# A nanobody against a DUF6156 family protein, change by change

The target is a DUF6156 family protein from Methylovulum, or possibly one domain of it. The binder is a 114-residue nanobody (VHH).

Target sequence: MNDKPLMNDTTARYFLSYSSVKLPLKLVNEITEADLNYRNFYYRGYYDAAGQLLHCQKIVYNEEASEHHYRYDENGMLVWAQISEDDEVREIDL

Starting nanobody: QVQLQESGGGLVQAGGSLRLSCAASGSISSINTAGWYRQAPGKQREFVAISLRDYTYYAGSVKGRFTISRDNAKNTVYLQMNSLEPEDTAVYYCNVPANGRKYWGQGTQVTVSA

Modelled complex:
Amino acid sequence: MNDKPLMNDTTARYFLSYSSVKLPLKLVNEITEADLNYRNFYYRGYYDAAGQLLHCQKIVYNEEASEHHYRYDENGMLVWAQISEDDEVREIDL
Amino acid sequence: QVQLQESGGGLVQAGGSLRLSCAASGSISSINTAGWYRQAPGKQREFVAISLRDYTYYAGSVKGRFTISRDNAKNTVYLQMNSLEPEDTAVYYCNVPANGRKYWGQGTQVTVSA
Repeated sequence: MNDKPLMNDTTARYFLSYSSVKLPLKLVNEITEADLNYRNFYYRGYYDAAGQLLHCQKIVYNEEASEHHYRYDENGMLVWAQISEDDEVREIDL
Repeated sequence: QVQLQESGGGLVQAGGSLRLSCAASGSISSINTAGWYRQAPGKQREFVAISLRDYTYYAGSVKGRFTISRDNAKNTVYLQMNSLEPEDTAVYYCNVPANGRKYWGQGTQVTVSA
């Protein structure tokens, strides 16, 4: 089967917002990298091959305002998150 | 306080290798999570490699060429960069979250010539 070890590769995808009130964030309103030239606020997200969000950043005026890292179990359930905002970092075990 | 000191950057020909180091000092007992990021001229900073406890992942552009690792006895994070390409030219930054705070290094320049 296609179960790879704990190594994932991603490319950036860009979004205008998110729609979830729970973790992981659900990024929505996808845009292209070309659309970034006139945007001061957007999200940059990275997904694994199964479509799960591994990592996302909120970009405000070309600076990272927040950053999330996520880990999932084999059933796709979120089991860990690391959240940073304004230099404060917290970890959440689920 | 935690301080991060990056080293190992420099000029290298395409196809070559470099190993970056990020030594953490100060009020830190171990490194559980670490990341490498890079910023090329005129581009946004992007992630390169992330180590989250027992989990690692890489930007697609560096898969198979770069390896992140940690040596907790030395409180140091590494990025082994092989098969370097001119497109890897950038300032590389490390990030180590510790003690409820996010710490960044000052960056080290990597320049890959054709």

The site on the target spans strands carrying Y46, L54, H55, E67, H69, R71, W80, Q82 and V89, along with loop residues L6 to T10 and D87. Numbering runs sequentially along each chain, without an antibody scheme.

Every structure and effect here comes from predicting the complex and rating its interface, not from measurement. Each mutant changes the nanobody and is compared with the running best, initially the starting design.

## Y58->H

Y58 in CDR2 pairs its backbone with that of target N8 and T10. Histidine is predicted to leave binding about the same. It keeps backbone hydrogen bonds to both and touches target M7, while binder G60 loses its bond to T10.

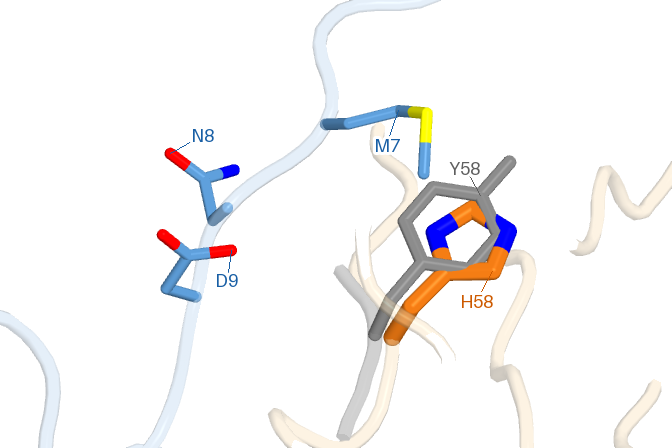
Y58->H near target M7, N8 and D9, with the old side chain gray, the new one orange and target residues blue. Here and below, any dashes link polar atoms that lie close in one sampled model; some don't hold up in repeat predictions, and the text doesn't count them.

## L52->F

L52 in CDR2 rests against target H69 and W80. No real effect is expected from phenylalanine. The ring keeps W80 and trades H69 for R71, so the extra bulk seems only to shift the contact.

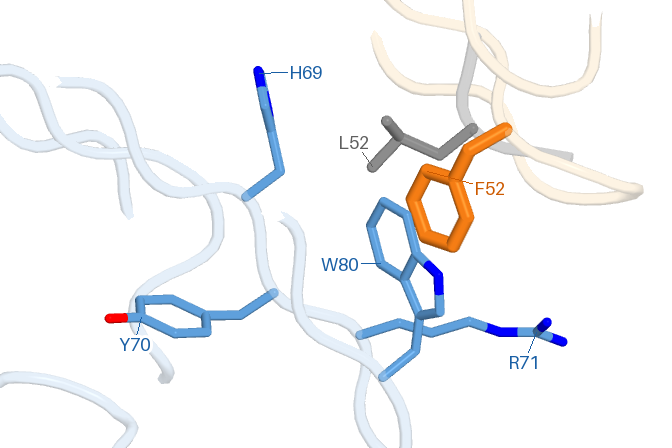
L52->F with target H69, Y70, R71 and W80.

## T56->I

T56 in CDR2 only grazes target L6, M7 and N8. The change is expected neither to help nor to hurt. Isoleucine stays just as marginal, probably leaving its added hydrophobic surface unused.

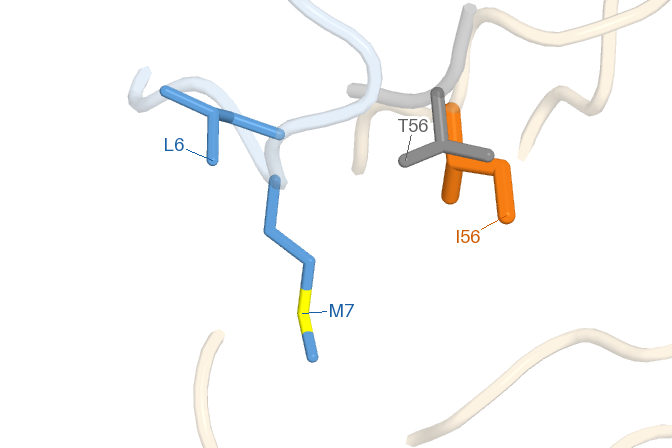
T56->I beside target L6 and M7.

## G100->L

G100 in CDR3 makes a backbone hydrogen bond with target V89. Predicted binding holds steady with leucine. The bond survives and the side chain finds no partner. None of the changes so far is kept.

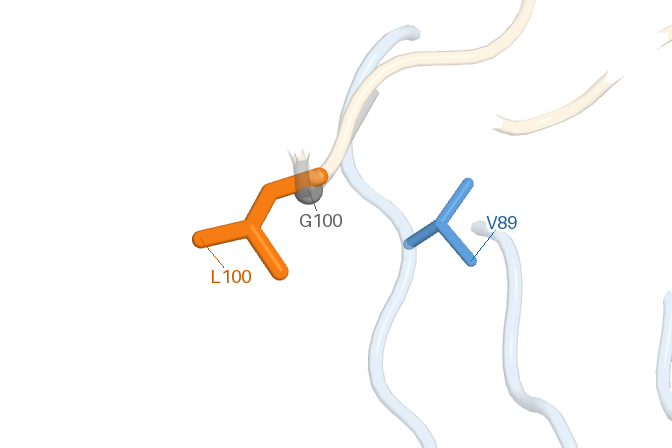
G100->L next to target V89.

## T33->I + D54->L + K102->L

T33 in CDR1 hydrogen-bonds to target Q82, and D54 in CDR2 forms a salt bridge with target R71. K102 in CDR3 bridges to target E64 and E67 and also bonds to S84 and D87.

This mutant is predicted to impair binding severely, and the model cannot place it reliably. Burying hydrophobic groups against charged partners is a plausible cause, though no single change can be blamed.

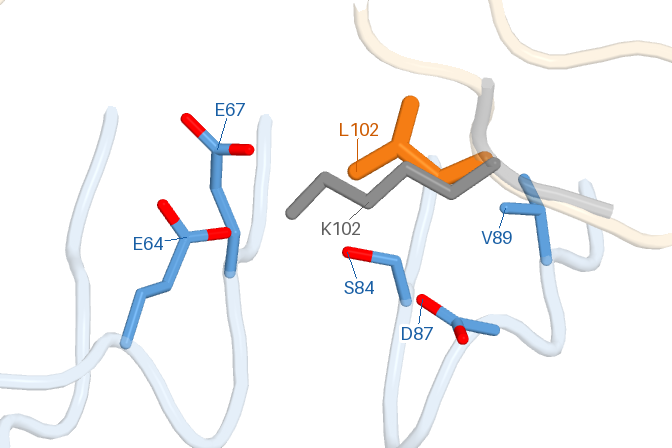
K102->L laid onto the earlier design's pose, with target E64, E67, S84, D87 and V89.

## Y55->R + Y57->F + Y58->F

In CDR2, Y55 lies against target L6, L54 and R71. Y57 touches target N8, L54 and H55 and hydrogen-bonds to H69, while Y58 pairs with the target loop.

Predicted binding diminishes sharply, and no dependable pose emerges. Arginine may be repelled by target R71, and phenylalanine lacks the hydroxyl that binder Y57 offers to H69.

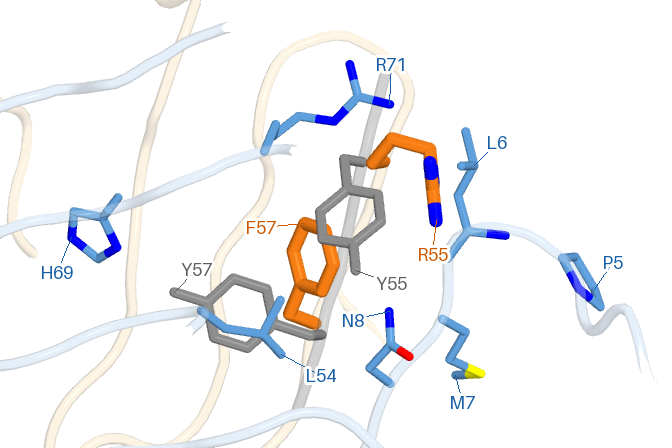
Y57->F and Y55->R laid onto the earlier design's pose, with target residues including L6, N8, L54, H69 and R71.

## T33->V + R53->N + D54->T

T33 bonds to target Q82 and D54 to target R71. R53 in CDR2 leans on target W80 and forms salt bridges with E91 and D93.

The combination is expected to hurt. Its placement is uncertain, so the loss of those polar pairings is only a possible explanation. The starting design remains the running best.

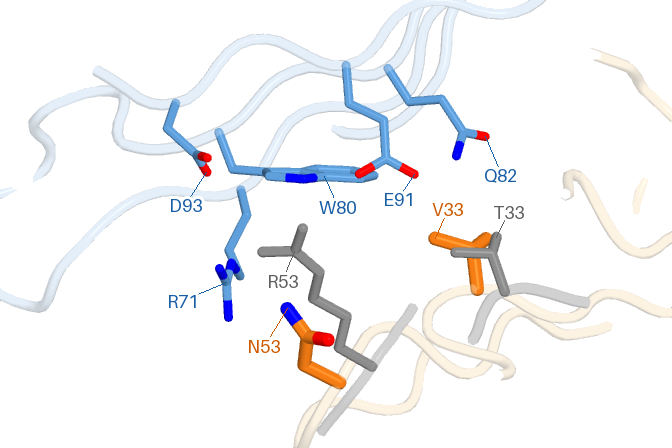
R53->N and T33->V with target R71, W80, Q82, E91 and D93.

## Y58->R

Y58 holds target N8 and T10 through its backbone alone. Arginine is predicted to boost binding greatly, and this mutant becomes the running best.

R58 keeps the backbone pairing, lies along target M7 and forms a salt bridge with D9. Binder T56 also settles against M7 and bonds to N8. Histidine reaches M7 too without a predicted gain, so the long, positively charged reach to D9 probably makes the difference.

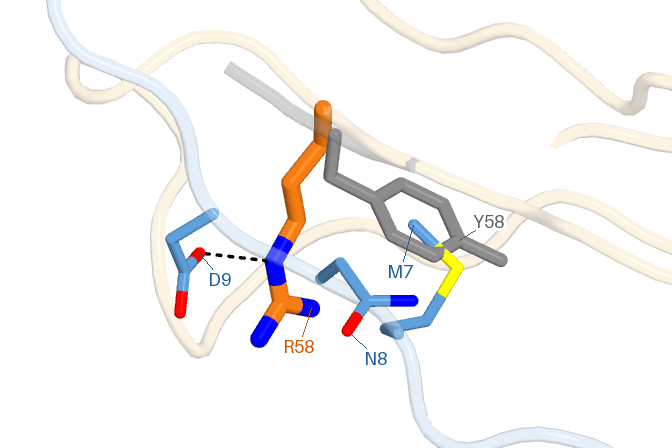
Y58->R with target M7, N8 and D9.

## G100->K

G100 still meets target V89 through its backbone. Lysine makes little difference to predicted binding and is not kept here. Like leucine, it preserves the bond and adds no side-chain contact, suggesting a tolerant position.

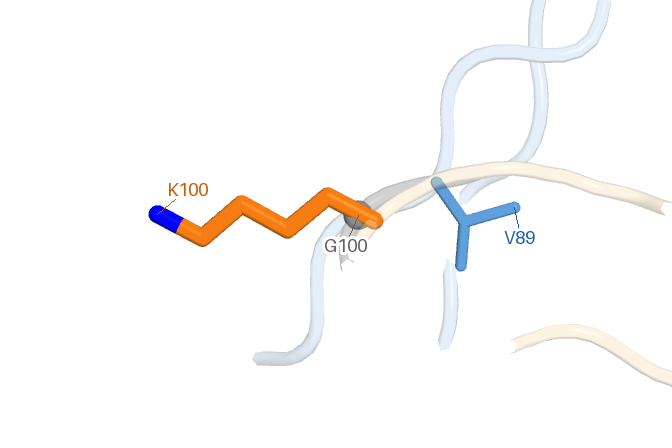
G100->K beside target V89.

## Y55->F + R58->Y + G100->K

Y55 now touches target N8, L54 and R71, R58 holds the target loop including D9, and G100 bonds to target V89. Together the changes are predicted to impair binding.

F55 retains only R71, Y58 has no salt bridge to D9, and binder T56 and I68 lose target M7. Undoing the arginine is a likely cause, but F55 may contribute.

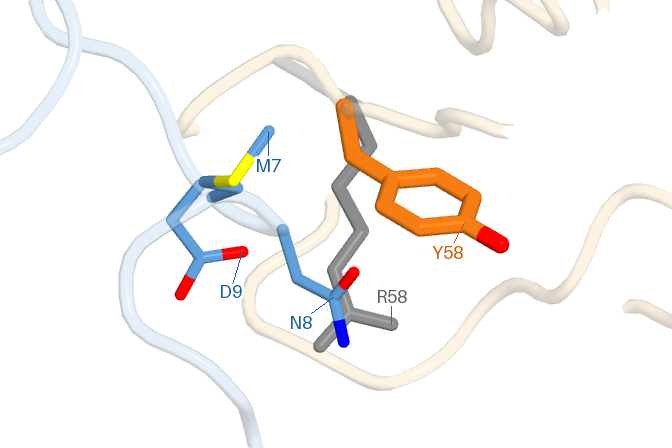
R58->Y with target M7, N8 and D9.

## T33->I + L52->I + G100->K

In the running best, T33 merely brushes target W80 and Q82. L52 contacts target H69, R71 and W80, and G100 bonds to target V89. This mutant is predicted to improve binding, and all three changes are carried forward.

I33 presses against W80, I52 and K100 keep their predecessors' partners, and binder R101 gains target D87. Branched hydrophobic side chains plausibly suit the broad tryptophan ring. Since lysine alone has little effect, the isoleucines are likelier contributors, but neither is tested alone.

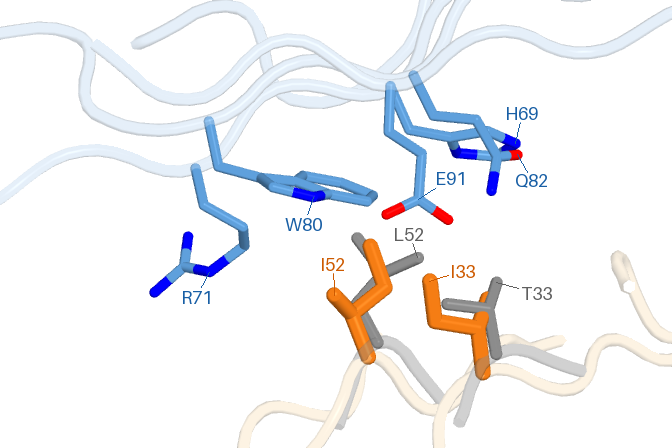
L52->I and T33->I with target H69, R71, W80, Q82 and E91.

## R53->Y + T56->N + P97->G

R53 rests on target W80, T56 engages target L6, M7 and N8, and P97 in CDR3 sits against target Q82 and V89. The trio is expected to hurt badly.

Y53 reaches both R71 and W80, but N56 loses L6 and G97 scarcely reaches Q82. Glycine removes proline's contact surface and may loosen CDR3, one possible source of the loss.

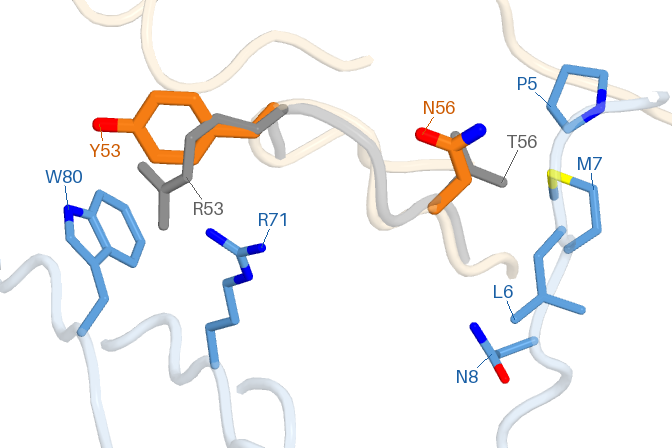
T56->N and R53->Y with target residues including L6, M7, N8, R71 and W80.

## A59->L

A59 in CDR2 makes only glancing contact with target T10 and Y46. Leucine is predicted to diminish binding substantially.

It does reach Y46, but binder I52 loses target R71, and framework Q44 rearranges and loses target I59. The larger side chain may wedge the surfaces out of alignment.

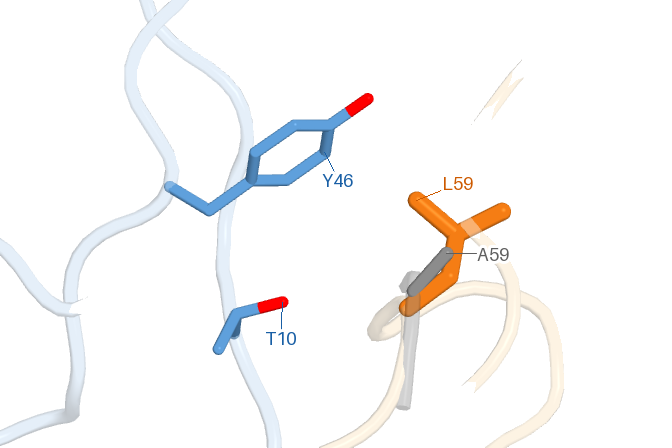
A59->L with target T10 and Y46.

## R58->E + P97->L + K102->L

R58 bridges to target D9, P97 touches target Q82 and V89, and K102 bridges to target E67 while contacting S84, D87 and V89.

The prediction is for greatly impaired binding, with no trustworthy pose. Glutamate would face the like charge of D9, and leucine cannot pair with E67. Either could matter, as could losing the proline.

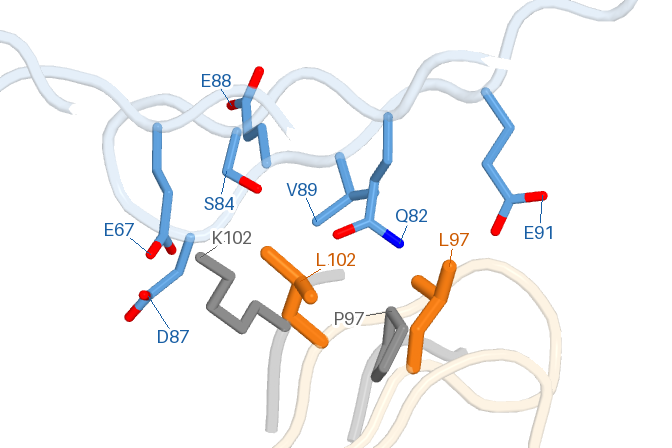
K102->L and P97->L laid onto the earlier design's pose, with target residues including E67, Q82, S84, D87 and V89.

## I33->V + R58->Q + P97->V

I33 touches target W80, R58 bridges to target D9, and P97 meets target Q82 and V89. A large drop in binding is predicted.

Both valines keep the old partners, while Q58 offers D9 a neutral hydrogen bond in place of the salt bridge. Lost charge pairing fits the result, although the valines may also fit less snugly.

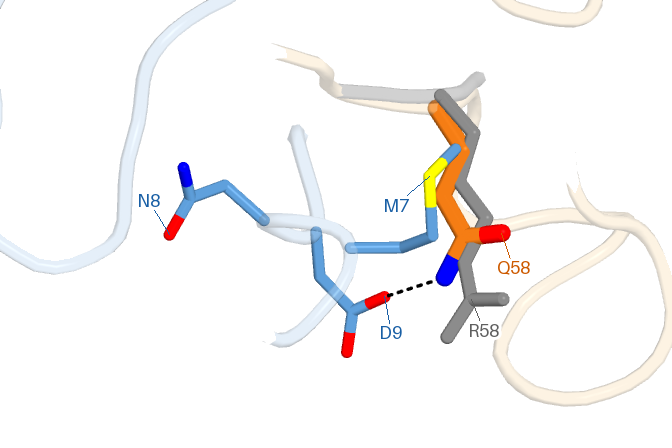
R58->Q with target M7, N8 and D9.

## R53->K

R53 lies against target W80. Lysine is expected to leave binding essentially unchanged and is not adopted. K53 has no consistent target contact, which suggests that arginine's contact with W80 contributes little in this design.

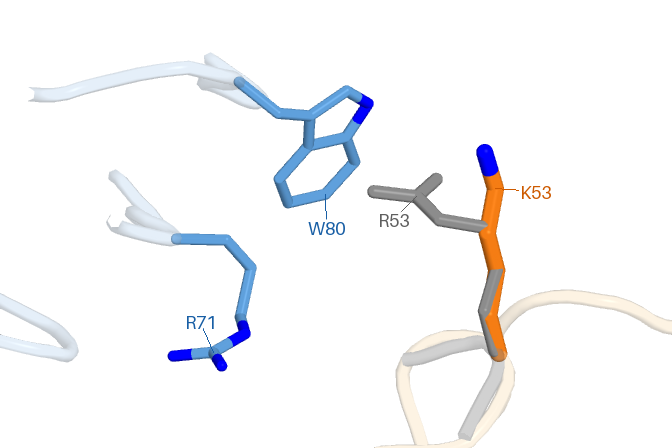
R53->K near target R71 and W80.

## P97->Y

P97 nestles against target Q82 and V89. Tyrosine is expected to hurt.

It keeps both partners, touches target H69 and hydrogen-bonds to E67, but framework Y37 loses its own bond to E67. The new contacts may simply displace existing ones, and the loop gives up proline's rigidity.

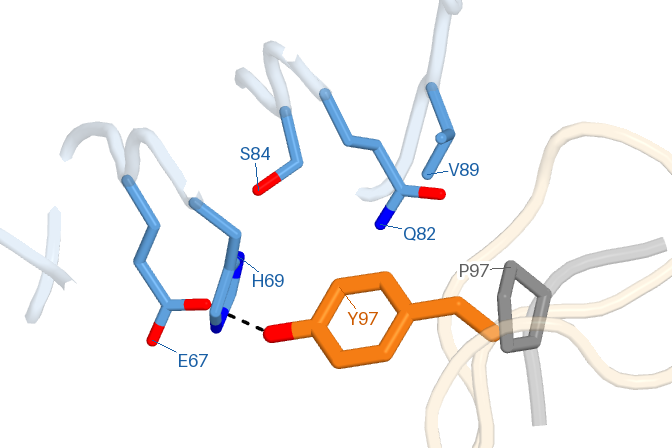
P97->Y with target E67, H69, Q82, S84 and V89.

## Y55->D

Y55 spans target N8, L54 and R71. Aspartate is predicted to impair binding heavily.

D55 gains a salt bridge with R71 but gives up N8 and L54, and binder Y57 loses target T10. A charge pair apparently cannot replace the broad coverage of tyrosine here.

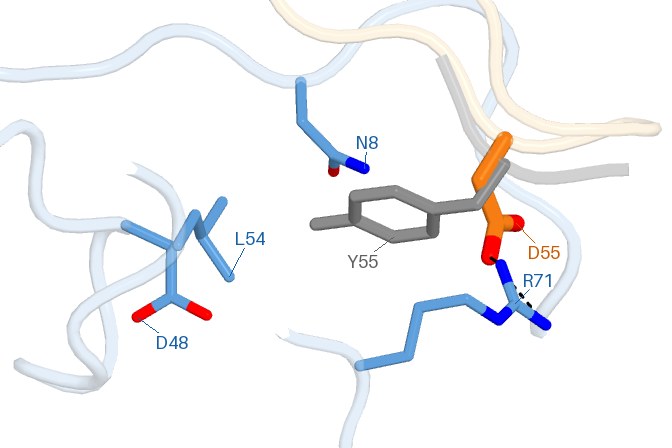
Y55->D with target N8, D48, L54 and R71.

## I50->Q + R58->Q + K100->F

I50 in CDR2 touches target H69, R58 holds target M7 and D9, and K100 bonds to target V89. Predicted binding diminishes steeply.

Q50 still meets H69 and F100 keeps the backbone bond, but Q58 loses M7 and has only a hydrogen bond to D9. The missing arginine is again a suspect, alongside the more polar residue at binder position 50.

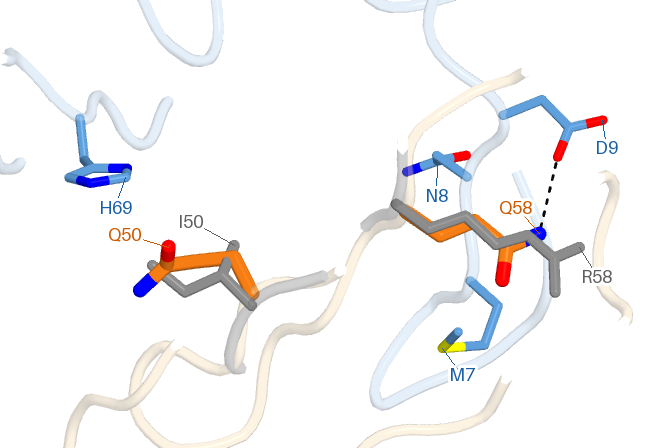
R58->Q and I50->Q with target M7, N8, D9 and H69.

## What this target wants from a binder

The best design overall carries T33->I + L52->I + Y58->R + G100->K. It is predicted to improve binding greatly over the start, with a confidently modelled interface.

Final nanobody: QVQLQESGGGLVQAGGSLRLSCAASGSISSINIAGWYRQAPGKQREFVAISIRDYTYRAGSVKGRFTISRDNAKNTVYLQMNSLEPEDTAVYYCNVPANKRKYWGQGTQVTVSA

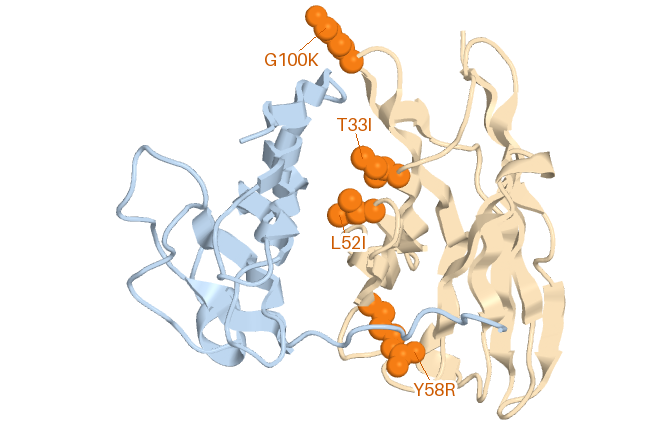
The whole final complex, with the target pale blue, the binder pale orange and side chains that differ from the start as orange spheres.

The predictions favor a CDR2 that pairs backbone to backbone with the target's N8 to T10 loop, with arginine at binder position 58 reaching target D9. This is the clearest gain from a single change. Beside it, they favor tyrosines at 55 and 57 covering target L54 and its neighbors, with firmer evidence for 55.

Around target H69 and W80, the preferred design has isoleucines at binder positions 33, 50 and 52. In CDR3 it keeps a compact proline at 97 and a lysine at 102 facing target E67, although that lysine is only replaced in combinations. Framework Y37, Q44, R45 and F47 add contacts that no mutant tests directly. Position 100 works through its backbone and tolerates varied side chains, and 53 accepts lysine.

The predictions argue against bulk at 59 or 97, aspartate at 55, and giving up the positive charges that face the target's acidic residues. An added contact is not enough if it comes at the expense of the surrounding fit.